The target is 8-oxo-dGTP diphosphatase, an enzyme that breaks down an oxidized nucleotide before it can be built into DNA. The site is a patch of strands and loops with helices alongside, and the binder is a nanobody.

Target sequence: MPRIEVVAAVFVRGGEVLACKRAPGKPAAGKWEFPGGKIDDGETPELALVREIREELGVSVSVGDLVDRSVTSVGDAEIDLACYLVSSLDIPTTSTDHDELRWLPLDSLASLDWAAPDLPAVAVLSAPSLNSVSEQL

Starting nanobody: QVQLQESGGGLVQAGGSLRLSCAASGYSLSNDPMGWYRQAPGKEREFVAAINNDGYPNYADSVKGRFTISRDNAKNTVYLQMNSLKPEDTAVYYCAAVVFRGYIANDYWGQGTQVTVSS

Structure prediction before any mutation:
Amino acid sequence: MPRIEVVAAVFVRGGEVLACKRAPGKPAAGKWEFPGGKIDDGETPELALVREIREELGVSVSVGDLVDRSVTSVGDAEIDLACYLVSSLDIPTTSTDHDELRWLPLDSLASLDWAAPDLPAVAVLSAPSLNSVSEQL
Amino acid sequence: QVQLQESGGGLVQAGGSLRLSCAASGYSLSNDPMGWYRQAPGKEREFVAAINNDGYPNYADSVKGRFTISRDNAKNTVYLQMNSLKPEDTAVYYCAAVVFRGYIANDYWGQGTQVTVSS
């Protein structure tokens, strides 16, 4: 079973996180995900993420700490997804791969119908201790 | 405490050039995005340019091809080279940075520097 290494961006702004709804005609259309893509040969995860976000969202990001890295079986493949915190000065408003972009507070993330590989990162971000720290700041 | 100080603003004729600088102190911003916003009288603050920690720039459509952002991490400084200036570029230009503290991203702003482009 092939293992596909994927990186994804957790944009954080004002206590909110960006979720993106997969466009029609793509696998898992209508599911929510963090935006990203595959790591190319010879790329670091950070460089791959900067490249993918530029291509999909048209914004320049700085990559921060890892939120979660998990392997999920999807069809005939294993998806090894690493989710990183990112920041940018400009705000993504459109996406080549998504038909909706939505900013949500941490305590609202579980309300969306997430793609399976993204669920572990959603669980980390939704943890009560994280919500309490975020609200106090 | 992050502090941002802009310099290089002033009065220039249309078609002219200016170079803005923003020096950061109190924290090394080498891993964080930095950039510029501007606010014209009676208008909302708008994005101009950003540059990430690796030097990848992004620009508002209104300034593409005319403005160039760069950074010097050793000096903790970001620059905005503004060429082919137009009267509509007249604004207060603010330096900005985004800094993570845990899962919180905080915005920091300079005091602003006035750029006036006369026709």

All structures and binding changes here come from computer prediction, with no lab measurements. Residues are numbered sequentially along each chain, not by an antibody scheme. Each candidate is compared with the reference, the best design so far.

Q: Binder A50 in CDR2 rests on target L89, which A97 in CDR3 grazes. Binder Y56 in CDR2 meets target V50, R54 and S60. Could A50M/Y56N/A97I weaken the predicted interaction?

A: Yes, it likely weakens it greatly. No reliable pose emerges. Crowding around target L89 or losing the tyrosine ring could be responsible, but the three mutations cannot be separated.

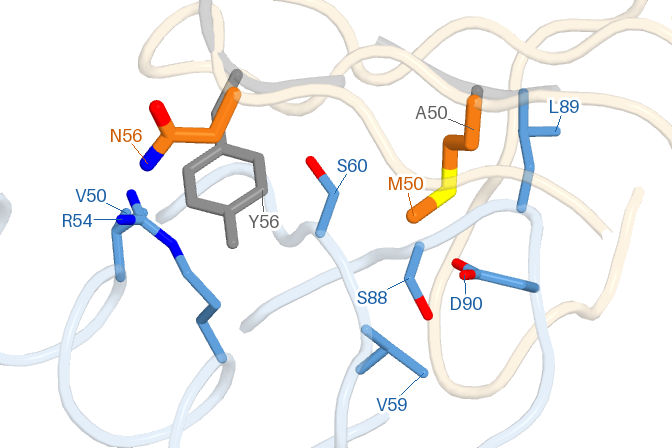
Y56N and A50M, laid onto the reference pose near target V50, R54 and L89, with old side chains gray, new ones orange and target residues blue. Throughout, dashed lines are the polar contacts of just the one model drawn; the text counts only contacts that most of the models share.

Q: Binder N31 in CDR1 only brushes target S62. Is predicted binding lower or higher after N31S?

A: Neither; essentially the same. Serine brushes the same residue, suggesting that this peripheral contact matters little. N31 stays.

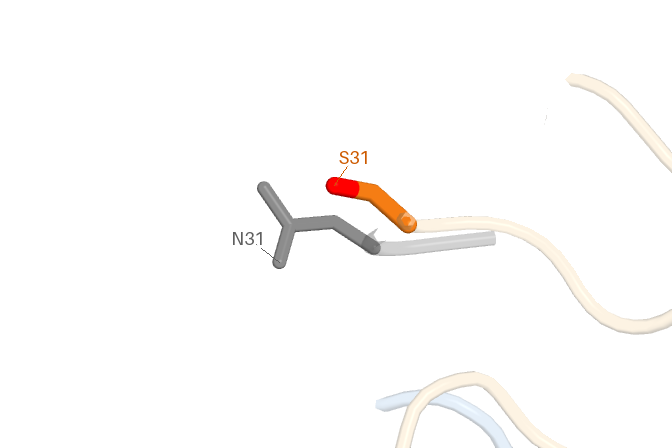
N31S, with no target residue close enough to draw.

Q: Binder D107 in CDR3 lightly touches target R13. Does D107K improve modelled binding?

A: No, it is predicted to bind far worse, and its placement becomes uncertain. Swapping a negative charge for a positive one beside an arginine probably turns attraction into repulsion.

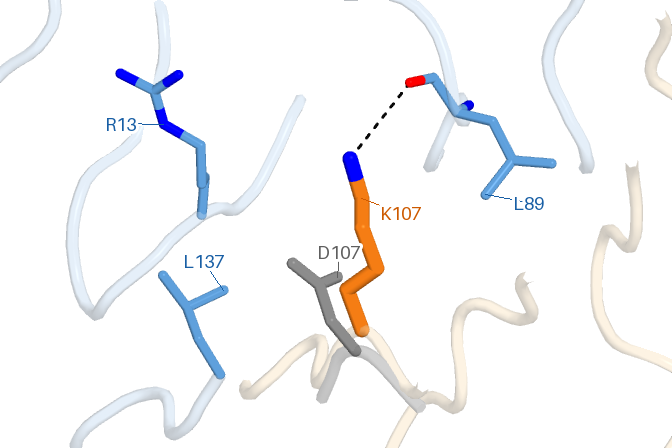
D107K with target R13, L89 and L137.

Q: Binder V98 in CDR3 sits against target S87 and L89. Could V98L weaken the modelled interaction?

A: Yes, it likely does. The nanobody no longer finds a convincing position. Leucine is also hydrophobic but reaches farther, perhaps too far for this space.

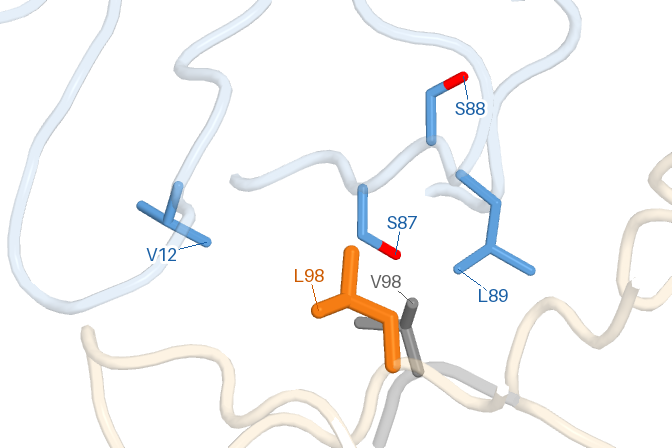
V98L with target V12, S87, S88 and L89.

Q: Binder N106 in CDR3 has no consistent contact with the target. Is computed binding lower or higher after N106L?

A: Higher, and this candidate becomes the reference. Leucine makes no lasting contact either, but binder A96 now meets target L89, F100 reaches target G64, and V98 trades target S87 for R13. The effect may be indirect, through how CDR3 settles.

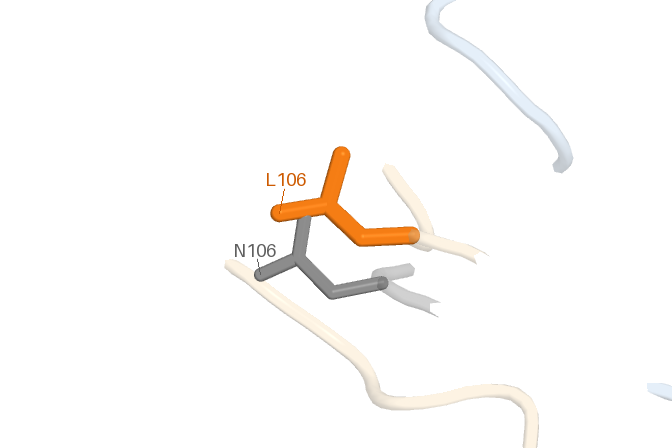
N106L, with no target residue near enough to show.

Q: Binder Y103 in CDR3 lies on target L85, V124 and L125. Is Y103H expected to bind better?

A: No, predicted binding is worse. Histidine keeps target L85 and reaches L130 but loses the other two. A smaller, more polar ring probably covers this hydrophobic patch less well.

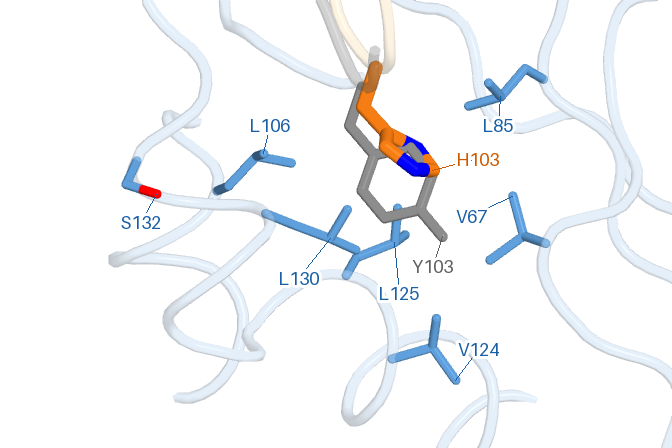
Y103H with target L85, V124, L125 and L130.

Q: Binder P33 in CDR1 nestles against target S62, S87 and S88. Could P33D weaken the predicted interaction?

A: Unlikely; it should stay similar. Aspartate hydrogen-bonds to target S62 and the L89 backbone, while binder N53 and N58 each lose a hydrogen bond. The gains and losses may cancel, and P33 stays.

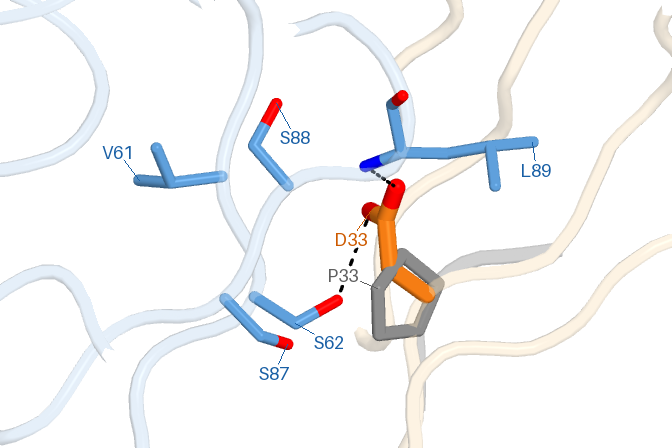
P33D with target S62, S87, S88 and L89.

Q: Binder Y103 still covers target L85, V124 and L125. Is modelled binding lower or higher after Y103K?

A: About the same, so tyrosine remains. Lysine lies against target L106 and hydrogen-bonds to the backbone of target V124 and A127. Its reach may provide compensation that histidine cannot.

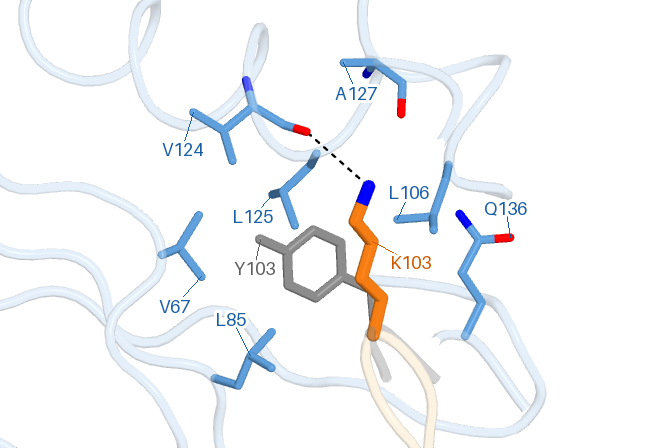
Y103K with target L85, L106, V124 and A127.

Q: Binder P57 in CDR2 makes a backbone hydrogen bond to target R54, while P33 meets the target's serines and Y103 its hydrophobic patch. Does P33L/P57T/Y103K improve predicted binding?

A: No, it is expected to bind far worse, with no dependable pose. Y103K is tolerated alone, so suspicion falls on replacing one or both prolines, whose rigidity may help shape the loops.

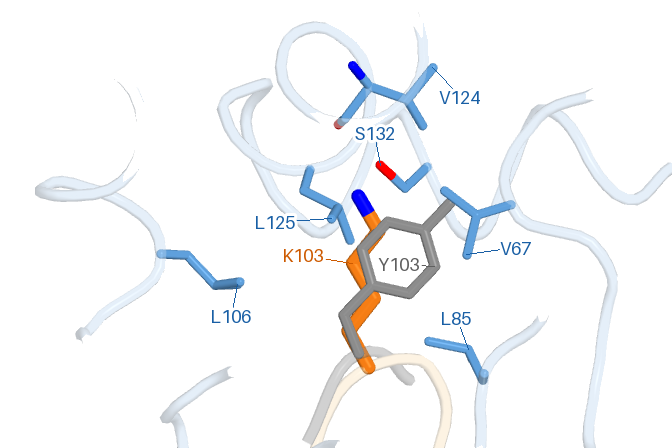
Y103K, laid onto the reference pose near target L85, V124 and L125.

Q: In the binder's CDR2, Y56 touches target V50, and N58 hydrogen-bonds to target G58 and D90. Binder I104 in CDR3 touches target G15. Could Y56I/N58Q/I104T weaken the computed interaction?

A: Unlikely; it should strengthen it, and all three mutations enter the reference. Binder Q58 keeps both partners, adds a hydrogen bond to the target's S60 backbone and rests on V59. The binder's I56 backbone also bonds to target S60, and T104 bonds to the backbone of target G14 and G15. Glutamine's extra length may suit this loop, though no mutation is isolated here.

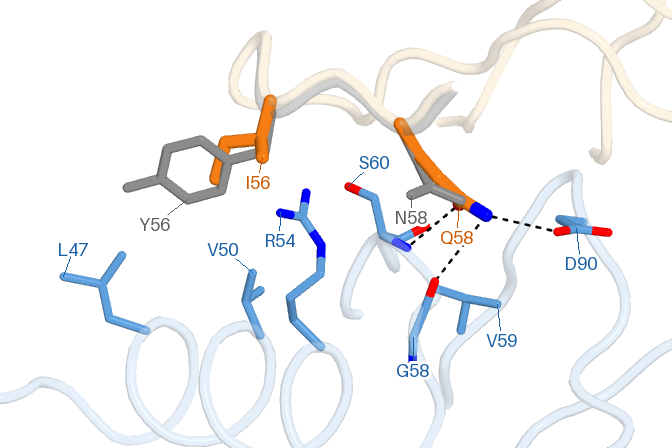
N58Q and Y56I with target V50, G58, V59, S60 and D90.

Q: Binder F100 in CDR3 spreads across target V12, S62 to G64, and L85 to S87. Is F100L predicted to bind better?

A: Yes, modelled binding goes up, making this the reference. Leucine touches only target L85, V86 and S87, but binder P33 and A96 gain contact with target L89, and N52 with target S60. A smaller side chain may let the surrounding loops seat more closely.

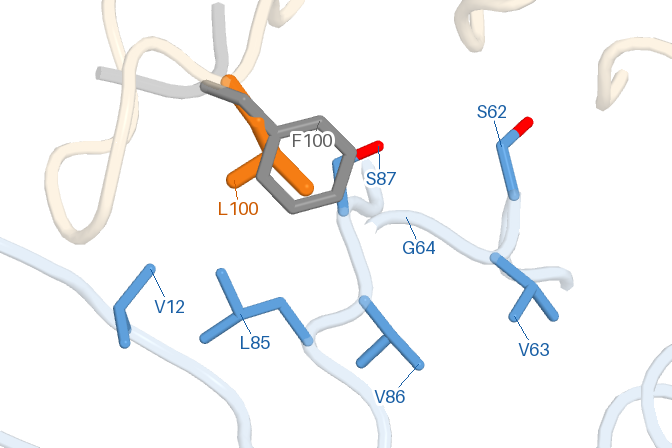
F100L with target V12, S62, L85, V86 and S87.

Q: Binder N53 in CDR2 hydrogen-bonds to target S62 through both backbone and side chain. Is predicted binding lower or higher after N53R?

A: Essentially unchanged, and N53 stays. Arginine keeps the backbone bond, while its side chain bonds to the target's V63 backbone instead. With small shifts elsewhere, this looks like an even trade.

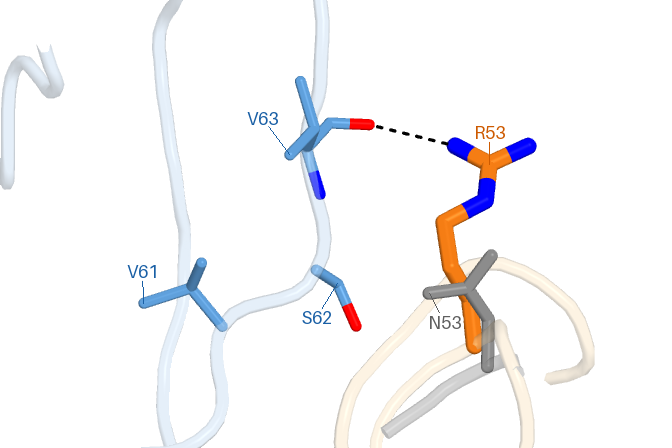
N53R with target V61, S62 and V63.

Q: Binder I56 leans on target R54 and bonds through its backbone to target S60. Could reverting with I56Y weaken the modelled interaction?

A: Unlikely; it should stay similar. Tyrosine leans on target V50 instead and keeps the backbone bond. I56 stays, but the earlier triple's gain probably owes more to its other mutations.

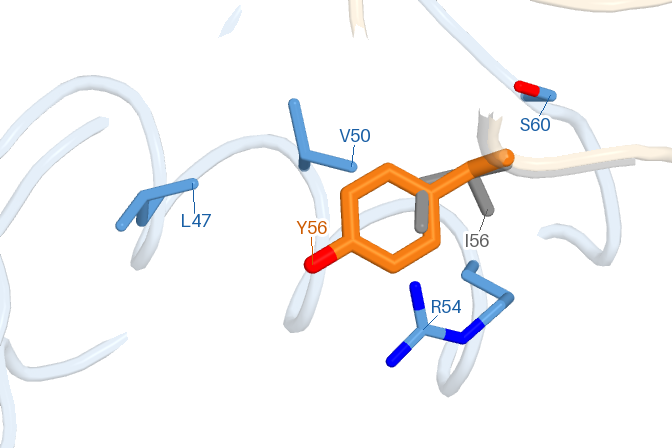
I56Y with target V50, R54 and S60.

Q: Binder I56 meets target R54 and S60, L100 lies along target L85 to S87, and D107 now forms a salt bridge with target R13. Does I56L/L100Y/D107W improve computed binding?

A: No, it is predicted to bind worse. Binder L56 touches the same partners, Y100 hydrogen-bonds to the backbone of target V12 and V86, and W107 reaches target L89 and E135. The lost salt bridge or renewed bulk at position 100 may outweigh these additions.

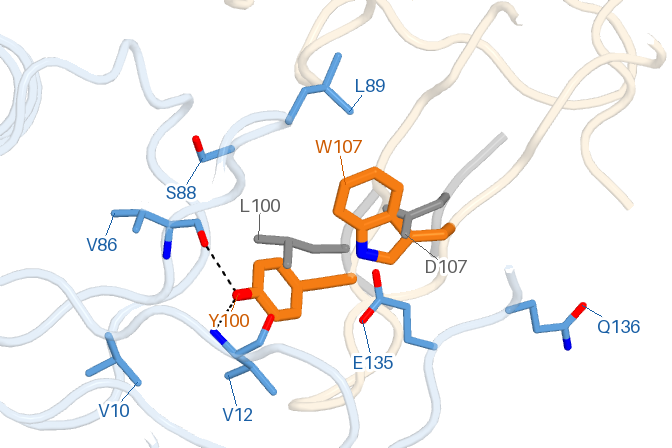
L100Y and D107W with target V12, V86, L89 and E135.

Q: Binder T104 now only skims target V12. Is modelled binding lower or higher after T104V?

A: Neither, and T104 stays. Valine touches L137 at the end of the target chain. Threonine's hydroxyl seems dispensable in this reference.

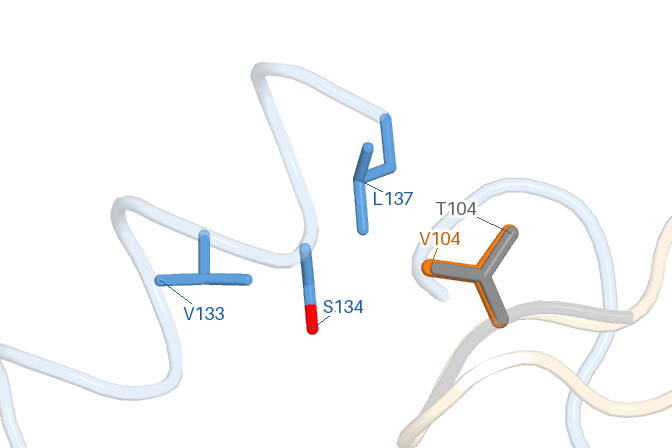
T104V with target V133, S134 and L137.

Q: Binder P33 now fits against target S87, S88 and L89. Could P33Q weaken the predicted interaction?

A: Yes, likely by a large margin. Glutamine hydrogen-bonds to the backbone of target S60 and L89, while binder N52 and I56 lose their packing against target S60 and R54, respectively. The contacts hardly explain so large a drop. Since the shorter aspartate is tolerated in an earlier reference, length may be the problem.

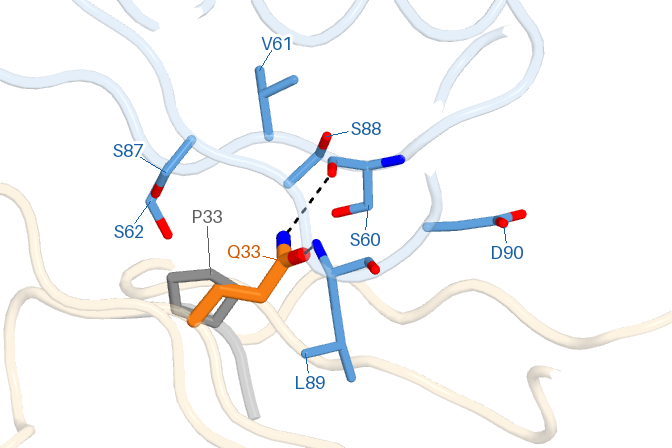
P33Q with target S60, S87, S88 and L89.

The best design overall carries Y56I/N58Q/F100L/I104T/N106L. It has a confidently modelled interface and is predicted to bind far better than the start.

Final nanobody: QVQLQESGGGLVQAGGSLRLSCAASGYSLSNDPMGWYRQAPGKEREFVAAINNDGIPQYADSVKGRFTISRDNAKNTVYLQMNSLKPEDTAVYYCAAVVLRGYTALDYWGQGTQVTVSS

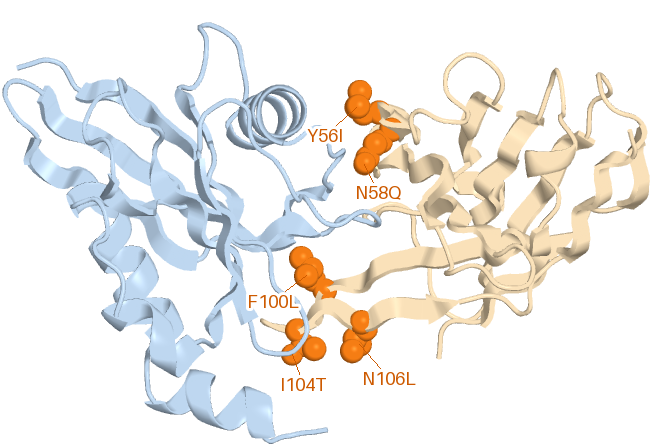
The final complex, with the target pale blue, the binder pale orange and side chains that differ from the start as orange spheres.

The predictions favor a binder that grips two stretches of this target. Along target G58 to S62, the grip is mostly polar: binder N52, N53 and Q58 supply hydrogen bonds, with Q58 also reaching target D90, although N58Q is never tested alone.

Along target L85 to L89, the grip is mostly compact and nonpolar, through binder P33, A50, A96, V98 and L100. Framework Y37 bonds to the target's L89 backbone, and F47 rests on target D90. Nearby, the predictions favor aspartate at binder position 107 facing target R13, tyrosine or lysine at 103, and leucine at 106, apparently as indirect support. Binder positions 31, 53, 56 and 104 tolerate the single swaps tried.

In the binder, the predictions argue against a positive charge at 107, histidine at 103, and extra bulk at 33, 98 or 100, even when the larger side chain makes more contacts of its own.